# Side-Chain Requirements of an Antibody Fv Against a PilZ Domain-Containing Protein

A surface crowded with charge is difficult to bind, because each charged group that is buried gives up water and needs a partner in return. The site studied on this PilZ domain-containing protein set loops rich in both acidic and basic residues beside strands bearing hydrophobic and aromatic side chains. The binder, an antibody Fv, had to accommodate all of them.

Target sequence: MLNRRRLFRVRIKGFEQATMINYANKKSTYNIILINISGNGLSFMSRKKFPISKYNKYTFRFELEGEKFELEGYIVRNSFKEEDRYIKYGVKLITLSTKKESELIRRINKYQSRHYRNNILEDQKY

Starting design: VH: QVQLQESGAGLVKPSETLSLTCGVAGGLSKRSVYSWIRQPPGKGLEWIGEILIGEFIAYNPSLKSRVTISVDTSKSQFSLKLSSVTAADTAVYYCARHGSNGKSDTLSAYWGQGTLVTVSS VL: DIQMTQSPSILSASVGDRVTITCRASQSTNDDVAWYQQKPGKAPTLVIYDNTKLQSGVPSRFSGTESGTEFTLTISSLQPDDFATYYCQQINPRQLTFGQGTKLEIK

Predicted starting complex, target first:
């Protein structure tokens, strides 16, 4: 049984460029806004509708604290309310390697440390 | 039902800060996007920036160093500040609200009537 | 930065004509495009959103298409009320860029 750490979710500033890519036929690249990220998941928002399906795998491309990431995941939930301009999505990340996961966690921790004095526990403001 | 109204000084001196406020009758919604757009006389539309309250603010990269958008939810207002203005910032300034009309395939888009701001000595 | 190149800048046409206005994005993305109509002295009004969807209350003679980086607005049979300036806008989370506009004039 793998000992999974409790993964701290870090709120990402809304101006960070991120893309969601369907590589199956390279026809689909989507600009998205990351909301938060942890070692095993992320949330994003978009004006576009995407289906919830573990069979629709996407690559999430973003940069965090100077490190570029391309991580696979699939959409596990959405929220859509009347008058919403943006739809919020939850993503489960597919862990590809221990090295990539460790890199992601290091950059999440670095990001949180750099923003600690400005805004404490951003995921509690959600 | 939703009505937007721009207000602020119509004349601003060069190098000073342009400041506008948009009043939103019916209140602000955290589910809608609020934006500022401008149009120099006789020219096209230029997006300045937008806010999704509590989530993000985005600015036109060409203006980003000089622009601030803010919100006062208690007054149902959102505001624009543009610093270090020049004659090139003379324009009609619009505020706008964009959202979905429920789960239909229609998009709500409400614009103020616009206010001319002239930058002149 | 993303640019939207709109053409033509001026389009002269007669009532009853079919007209097409084109916007081309400088980068290939799946960002949606909206189309606005603006009459002199008035704020713009939304005509088409999400590339092809007709806004509520807009006549069915308006339509939009999308193909790669090219987006169009078509008016199938031009009416007197349709003479105005039209703008496309690309909806990108970082930049909501307008085209330069197309003035649709009576010939």
């Amino acid at each position: 049984m793998l000992n999974r750490r409790r993964l701290f979710r870090v709120r990402i500033k809304g101006f960070e460029q991120a893309t969601m890519i369907n590589y199956a036929n390279k026809k689909s690249t989507y600009n998205i806004i990351l909301i938060n990220i942890s070692g095993n998941g992320l949330s994003f928002m978009s004006r576009k509708k995407f289906p919830i399906s573990k069979y629709n795998k996407y690559t999430f491309r973003f940069e965090l604290e100077g490190e570029k990431f391309e991580l696979e995941g699939y959409i596990v939930r959405n929220s859509f309310k009347e008058e919403d301009r943006y739809i919020k999505y939850g993503v489960k990340l597919i862990t590809l390697s221990t090295k990539k996961e460790s890199e992601l966690i290091r950059r999440i921790n670095k990001y949180q440390s750099r923003h600690y004095r400005n805004n404490i526990l951003e995921d509690q403001k959600y | 039902q939703v009505q937007l109204q721009e207000s602020g000084a119509g004349l601003v001196k060069p190098s000073e800060t342009l400041s506008l406020t948009c009043g939103v009758a019916g209140g602000l919604s955290k589910r809608s996007v609020y934006s500022w757009i401008r149009q120099p006389p006789g020219k096209g539309l230029e997006w300045i920036g937008e806010i999704l309250i509590g989530e993000f603010i985005a600015y036109n990269p060409s203006l980003k160093s000089r622009v601030t958008i803010s919100v006062d939810t208690s007054k149902s207002q959102f505001s624009l500040k543009l610093s270090s203005v020049t004659a090139a910032d003379t324009a009609v300034y619009y505020c706008a609200r964009h959202g979905s009309n429920g789960k239909s395939d229609t998009l709500s888009a409400y614009w103020g009537q616009g206010t001319l701001v002239t930058v002149s000595s | 930065d993303i640019q939207m190149t709109q053409s033509p800048s001026i389009l002269s046409a007669s009532v009853g004509d079919r007209v097409t206005i084109t916007c081309r994005a400088s980068q290939s993305t799946n960002d949606d495009v909206a189309w606005y109509q603006q009459k002199p002295g008035k704020a713009p009004t939304l005509v088409i959103y999400d590339n092809t969807k007709l806004q509520s209350g807009v006549p069915s003679r308006f339509s939009g298409t999308e193909s790669g980086t090219e987006f169009t607005l078509t008016i199938s049979s031009l009416q007197p009320d349709d003479f105005a300036t039209y703008y496309c806008q690309q909806i990108n989370p970082r930049q909501l860029t307008f085209g330069q506009g197309t003035k649709l004039e009576i010939k």

All structures and effects on binding described here were computed rather than measured. Binder residues are marked HC (heavy chain) or LC (light chain), and numbering is sequential along each chain instead of following an antibody scheme. Each variant was made from, and compared with, the current lead, which was initially the starting design.

## 1. HC K103→F and LC L96→D

According to the prediction, the variant bearing HC K103→F and LC L96→D bound worse than the current lead, and it was set aside. HC K103 had made no steady contact, and LC L96 had only grazed target R47. Neither new residue could be placed reliably, so the contacts did not explain the decline.

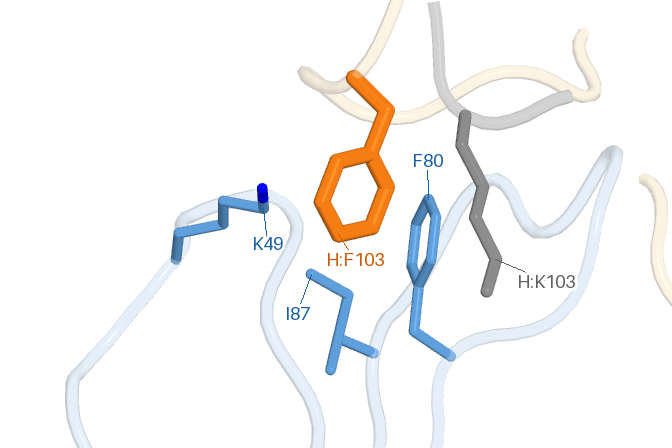
HC K103→F is overlaid on the earlier design's pose, with the old side chain in gray, the new one in orange and target K49, F80 and I87 in blue. Only one of the repeated predictions is pictured each time, with dashes for its possible hydrogen bonds; the discussion ignores those that don't recur across predictions.

## 2. HC E55→W and HC A58→F

With HC E55→W and HC A58→F, predicted engagement of the target persisted essentially unchanged, and the lead was retained. In CDR-H2, the glutamate had formed salt bridges with target R11 and K88, made a backbone hydrogen bond to R11 and rested against M45. Tryptophan gave up the polar bonds but lay against target R11, I35, M45 and K88, while HC position 58 exchanged target F15 for I33. Elsewhere, HC R31 gained a salt bridge with target E83. The new contacts may have offset the lost charge pairs.

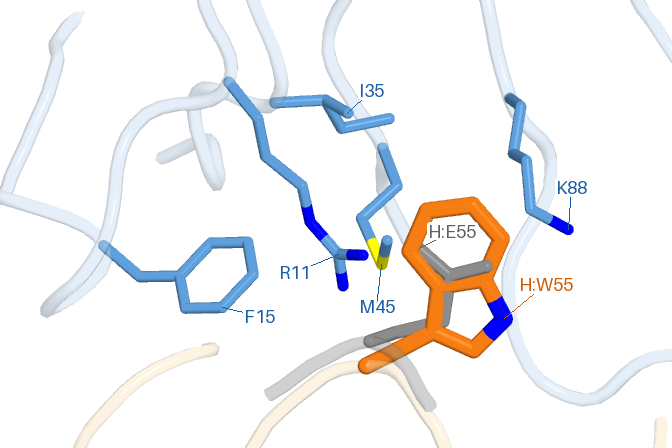
HC E55→W is shown with target R11, F15, I35, M45 and K88.

## 3. LC D32→Q

The complex formed with LC D32→Q was predicted to be looser than with the current lead, so the aspartate was kept. This CDR-L1 residue had formed a salt bridge with target K48. The glutamine had no dependable modelled position, but a neutral amide cannot form an ion pair, which made the loss of charge a plausible cause.

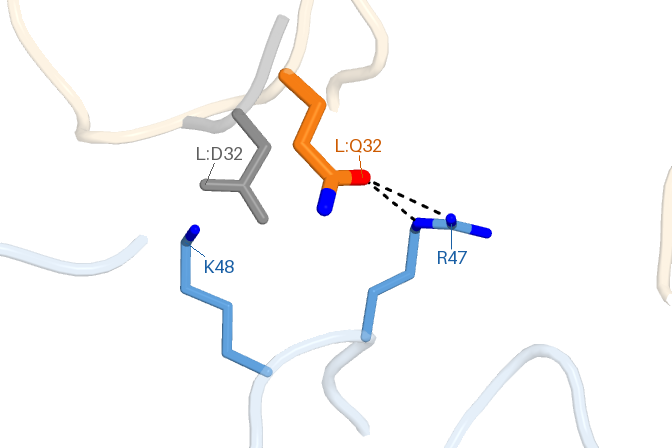
LC D32→Q is shown with target R47 and K48.

## 4. HC F56→L and LC D32→L

The variant combining HC F56→L and LC D32→L was computed to engage the target less strongly than the current lead, and was dropped. HC F56 had covered the hydrophobic patch of target I33, M45 and Y86, while LC D32 had paired with target K48. The new geometry was uncertain. A smaller, non-aromatic side chain may have filled the patch less well, but removing the LC D32 charge had already been unfavorable alone and could have accounted for the result.

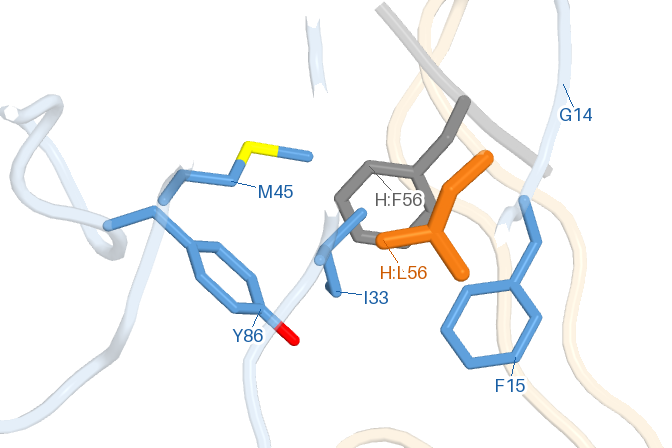
HC F56→L is shown with target G14, F15, I33, M45 and Y86.

## 5. HC G54→W

The HC G54→W variant was predicted to bind worse than the current lead and was not adopted. The glycine backbone had formed a hydrogen bond to target R11. No trustworthy arrangement emerged for tryptophan, whose bulk may have disturbed the CDR-H2 conformation supporting that bond.

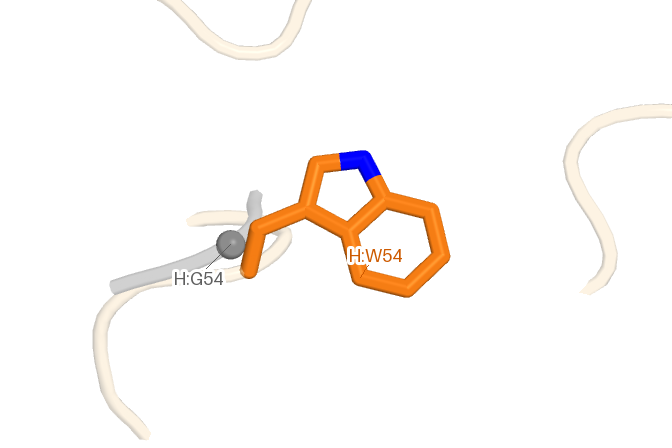
HC G54→W is shown, with no target residue close enough to be drawn.

## 6. HC S100→E and LC D31→L

Modelled engagement waned with HC S100→E and LC D31→L, leaving the lead as it was. HC S100 had lain against target E83, with a hydrogen bond joining their backbones, and LC D31 had hydrogen-bonded to target N31. Neither replacement could be located with confidence. The glutamate may have been repelled by the acidic target loop, and the leucine side chain could not form a hydrogen bond, but the two effects were not separated.

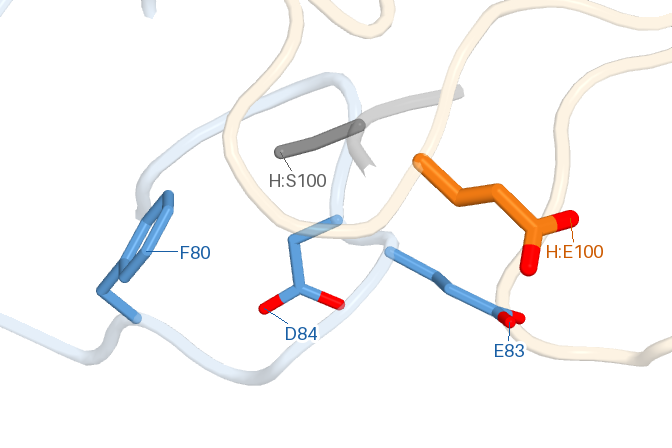
HC S100→E is overlaid on the earlier design's pose, with target F80, E83 and D84.

## 7. HC G54→A and HC H98→F

The complex bearing HC G54→A and HC H98→F was expected to be about as tight as that of the current lead, and neither substitution was carried forward. Alanine preserved the backbone hydrogen bond to target R11, and phenylalanine, like histidine, only brushed target R85. HC R31 lost its contact with target K81. Glycine thus seemed dispensable at HC position 54, which apparently accepted a methyl group more readily than an indole ring.

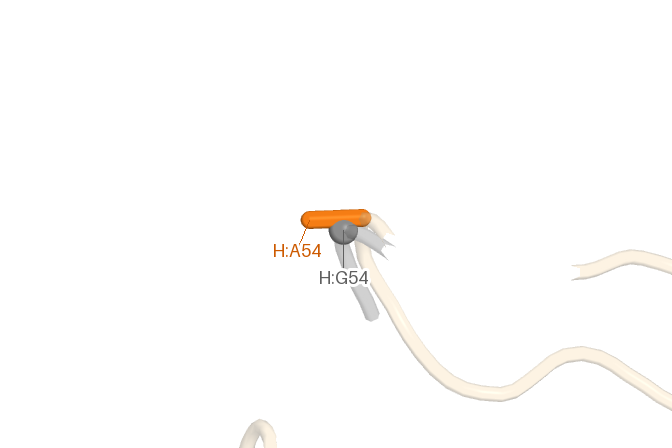
HC G54→A is shown, with no target residue near enough to appear.

## 8. HC R31→L and HC S32→K

In the model, the variant with HC R31→L and HC S32→K engaged the target less strongly than the current lead did, and it was discarded. HC R31 had rested against target K81, E83 and D84 and shared a backbone hydrogen bond with target R85, whereas HC S32 had no consistent partner. The altered residues could not be positioned reliably. Leucine may have suited such charged surroundings poorly, although the added lysine could equally have been responsible.

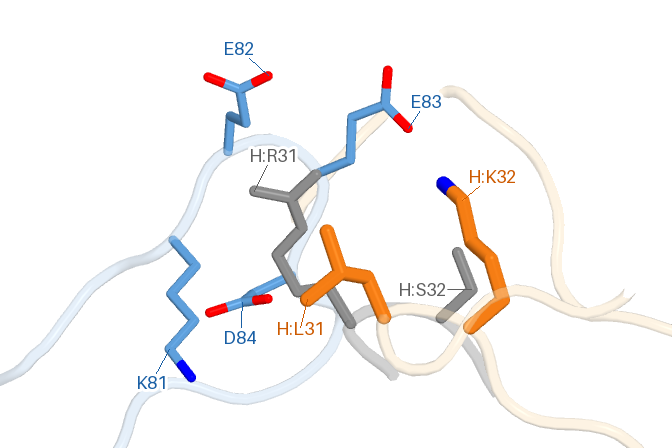
HC R31→L and HC S32→K are shown with target K81, E82, E83 and D84.

## 9. LC T29→L

According to the prediction, the LC T29→L variant bound worse than the current lead, so threonine stayed. It had made only marginal contact with target T29 and N31, and the placement of leucine was unresolved. The contacts offered no clear explanation.

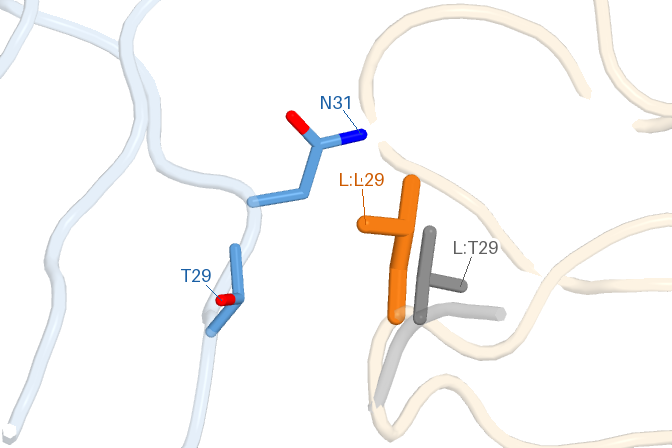
LC T29→L is shown with target T29 and N31.

## 10. HC G102→R

Predicted engagement intensified greatly with HC G102→R, and this variant became the current lead. The CDR-H3 glycine had scarcely reached target E82 and E83. Arginine formed hydrogen bonds to the backbones of target R47, D84 and R85 and lay against F80, E82 and I87, although the salt bridge between HC E50 and target R47 was lost.

Because the substitution was made alone, the gain could be assigned to it. Arginine carries a hydrogen-bond-donating guanidinium group on a long aliphatic stem, and it probably suited this position by reaching backbone carbonyls while covering nonpolar surface. It formed no salt bridge, despite the nearby acidic residues.

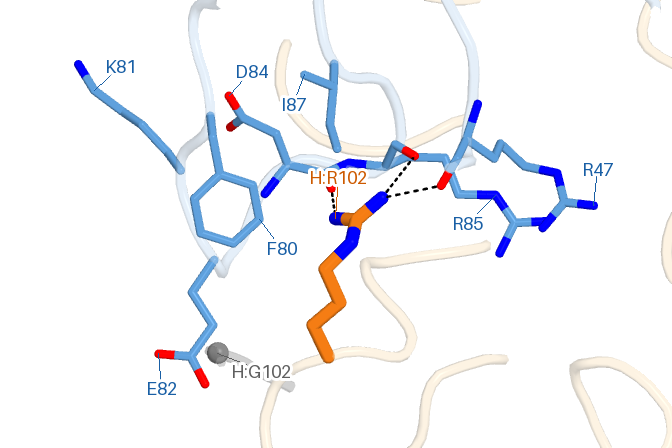
HC G102→R is shown with the old binder laid onto the new pose, among target R47, F80, K81, E82, D84, R85 and I87.

## 11. HC R31→H and HC V33→T

The complex formed with HC R31→H and HC V33→T was predicted to be tighter than with the current lead, and both substitutions were carried forward. In the preceding lead, HC R31 had formed salt bridges with target E83 and D84 but had also sat near the positive charge of target K81. Histidine gave up those bridges, kept the packing and the backbone bond to target R85, and hydrogen-bonded to D84. Threonine, similar in shape to valine, stayed against target R85 and Y86 and added a hydrogen bond to R85. Relief of repulsion, the new hydroxyl or both may have contributed.

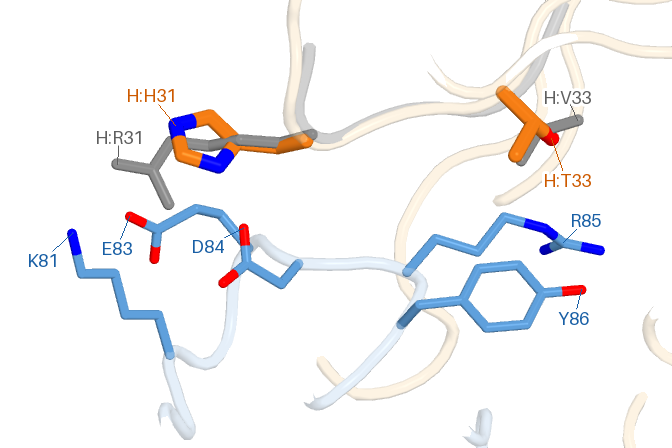
HC R31→H and HC V33→T are shown with target K81, E83, D84, R85 and Y86.

## 12. HC T33→I and HC S100→T

The variant with HC T33→I and HC S100→T was computed to engage the target less strongly than the current lead, and was not kept. Isoleucine still contacted target R85 and Y86 but lacked the hydrogen bond to R85. HC S100 had bonded to the backbone of target E82 and touched E83, whereas threonine lay against D84 and R85.

Elsewhere, HC H98 and HC G99 lost contacts with target R85, and LC D32 lost a salt bridge with target R47, although HC R102 gained bonds to target E82 and R85. A poorer polar network around target R85 was one possible cause, but neither substitution was tested alone.

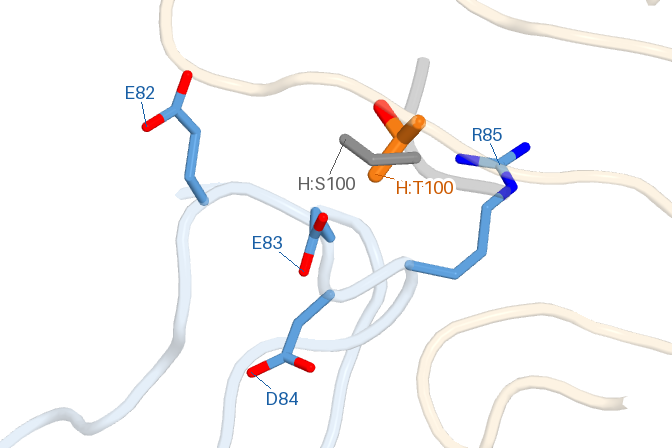
HC S100→T is shown with target E82, E83, D84 and R85.

## 13. LC I91→G

The LC I91→G variant was predicted to bind much like the current lead, which was retained. The CDR-L3 isoleucine had leaned on target R47, and glycine instead offered that residue a backbone hydrogen bond. LC D32 and LC D50 lost their salt bridges with target R47, while LC N30 exchanged a backbone bond to target K48 for one to target T29. Target R47 therefore appeared able to accept different sets of partners.

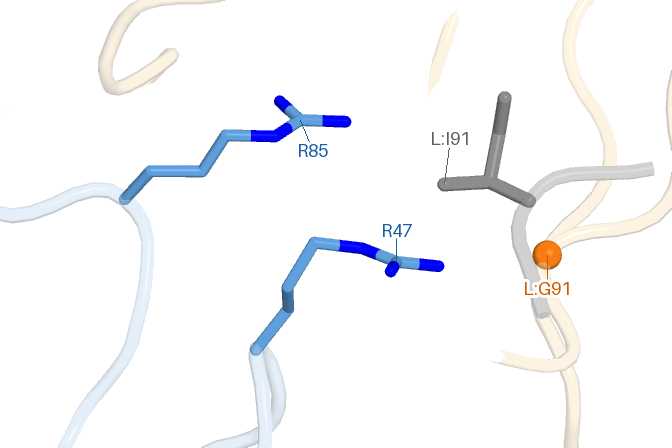
LC I91→G is shown with target R47 and R85.

## 14. HC H98→L and LC R94→L

With HC H98→L and LC R94→L, modelled engagement remained about the same, and the lead did not change. HC L98 largely lost the contact that histidine had made with target R85. LC R94 had bonded to the backbone of target F15 and rested against F15 and E16, whereas leucine met target Q17 and I33.

HC T33 and HC G99 lost their hydrogen bonds to target R85, but HC S100 gained one, and HC R102 added a backbone bond with target E82. This apparent compensation suggested that the HC T33 hydrogen bond was replaceable.

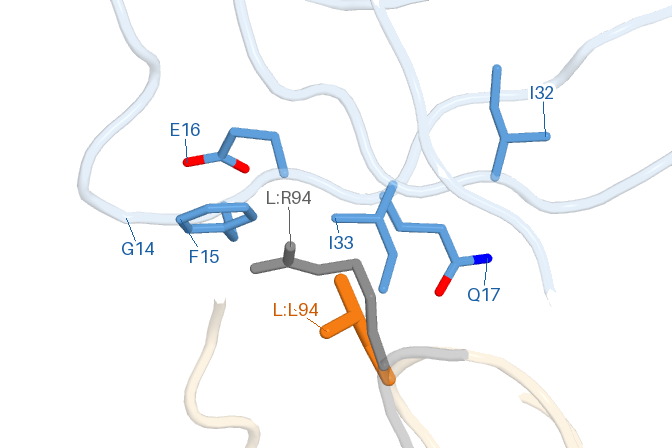
LC R94→L is shown with target G14, F15, E16, Q17, I32 and I33.

## The preferred design and the demands of the site

The best design overall was variant 11, which carried HC R31→H, HC V33→T and HC G102→R. It was predicted to bind far better than the starting design, and its interface was modelled with moderate confidence.

Final design: VH: QVQLQESGAGLVKPSETLSLTCGVAGGLSKHSTYSWIRQPPGKGLEWIGEILIGEFIAYNPSLKSRVTISVDTSKSQFSLKLSSVTAADTAVYYCARHGSNRKSDTLSAYWGQGTLVTVSS VL: DIQMTQSPSILSASVGDRVTITCRASQSTNDDVAWYQQKPGKAPTLVIYDNTKLQSGVPSRFSGTESGTEFTLTISSLQPDDFATYYCQQINPRQLTFGQGTKLEIK

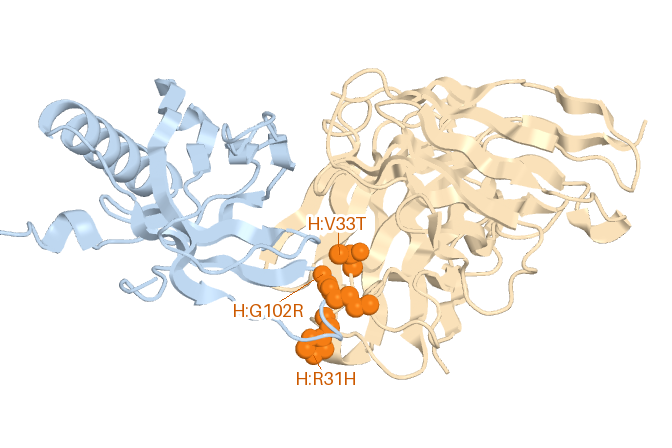
The whole final complex is shown with the target in pale blue, the binder in pale orange and the side chains that differ from the start as orange spheres.

The predictions most clearly favored arginine at HC position 102, where it reached the target backbone and lay against target F80 and I87. They also favored histidine at HC position 31 together with threonine at HC position 33, as polar partners for target D84 and R85, and an acidic residue at LC position 32 opposite target K48. Aromatic HC F56 covered target I33, M45 and Y86, although its contribution was never isolated. HC positions 55, 58 and 98 and LC positions 91 and 94 tolerated the alternatives tried, mostly in pairs, without predicted gain.

The predictions argued against neutralizing LC D32, placing a bulky residue at HC position 54 or introducing leucine at LC position 29. Paired substitutions gave weaker grounds for avoiding aliphatic replacements at HC positions 31 and 33 and LC position 31, or an acid at HC position 100. Overall, they favored a binder that kept the hydrophobic patch covered while supplying hydrogen bonds to both the backbone and the side chains of the target's charged loops.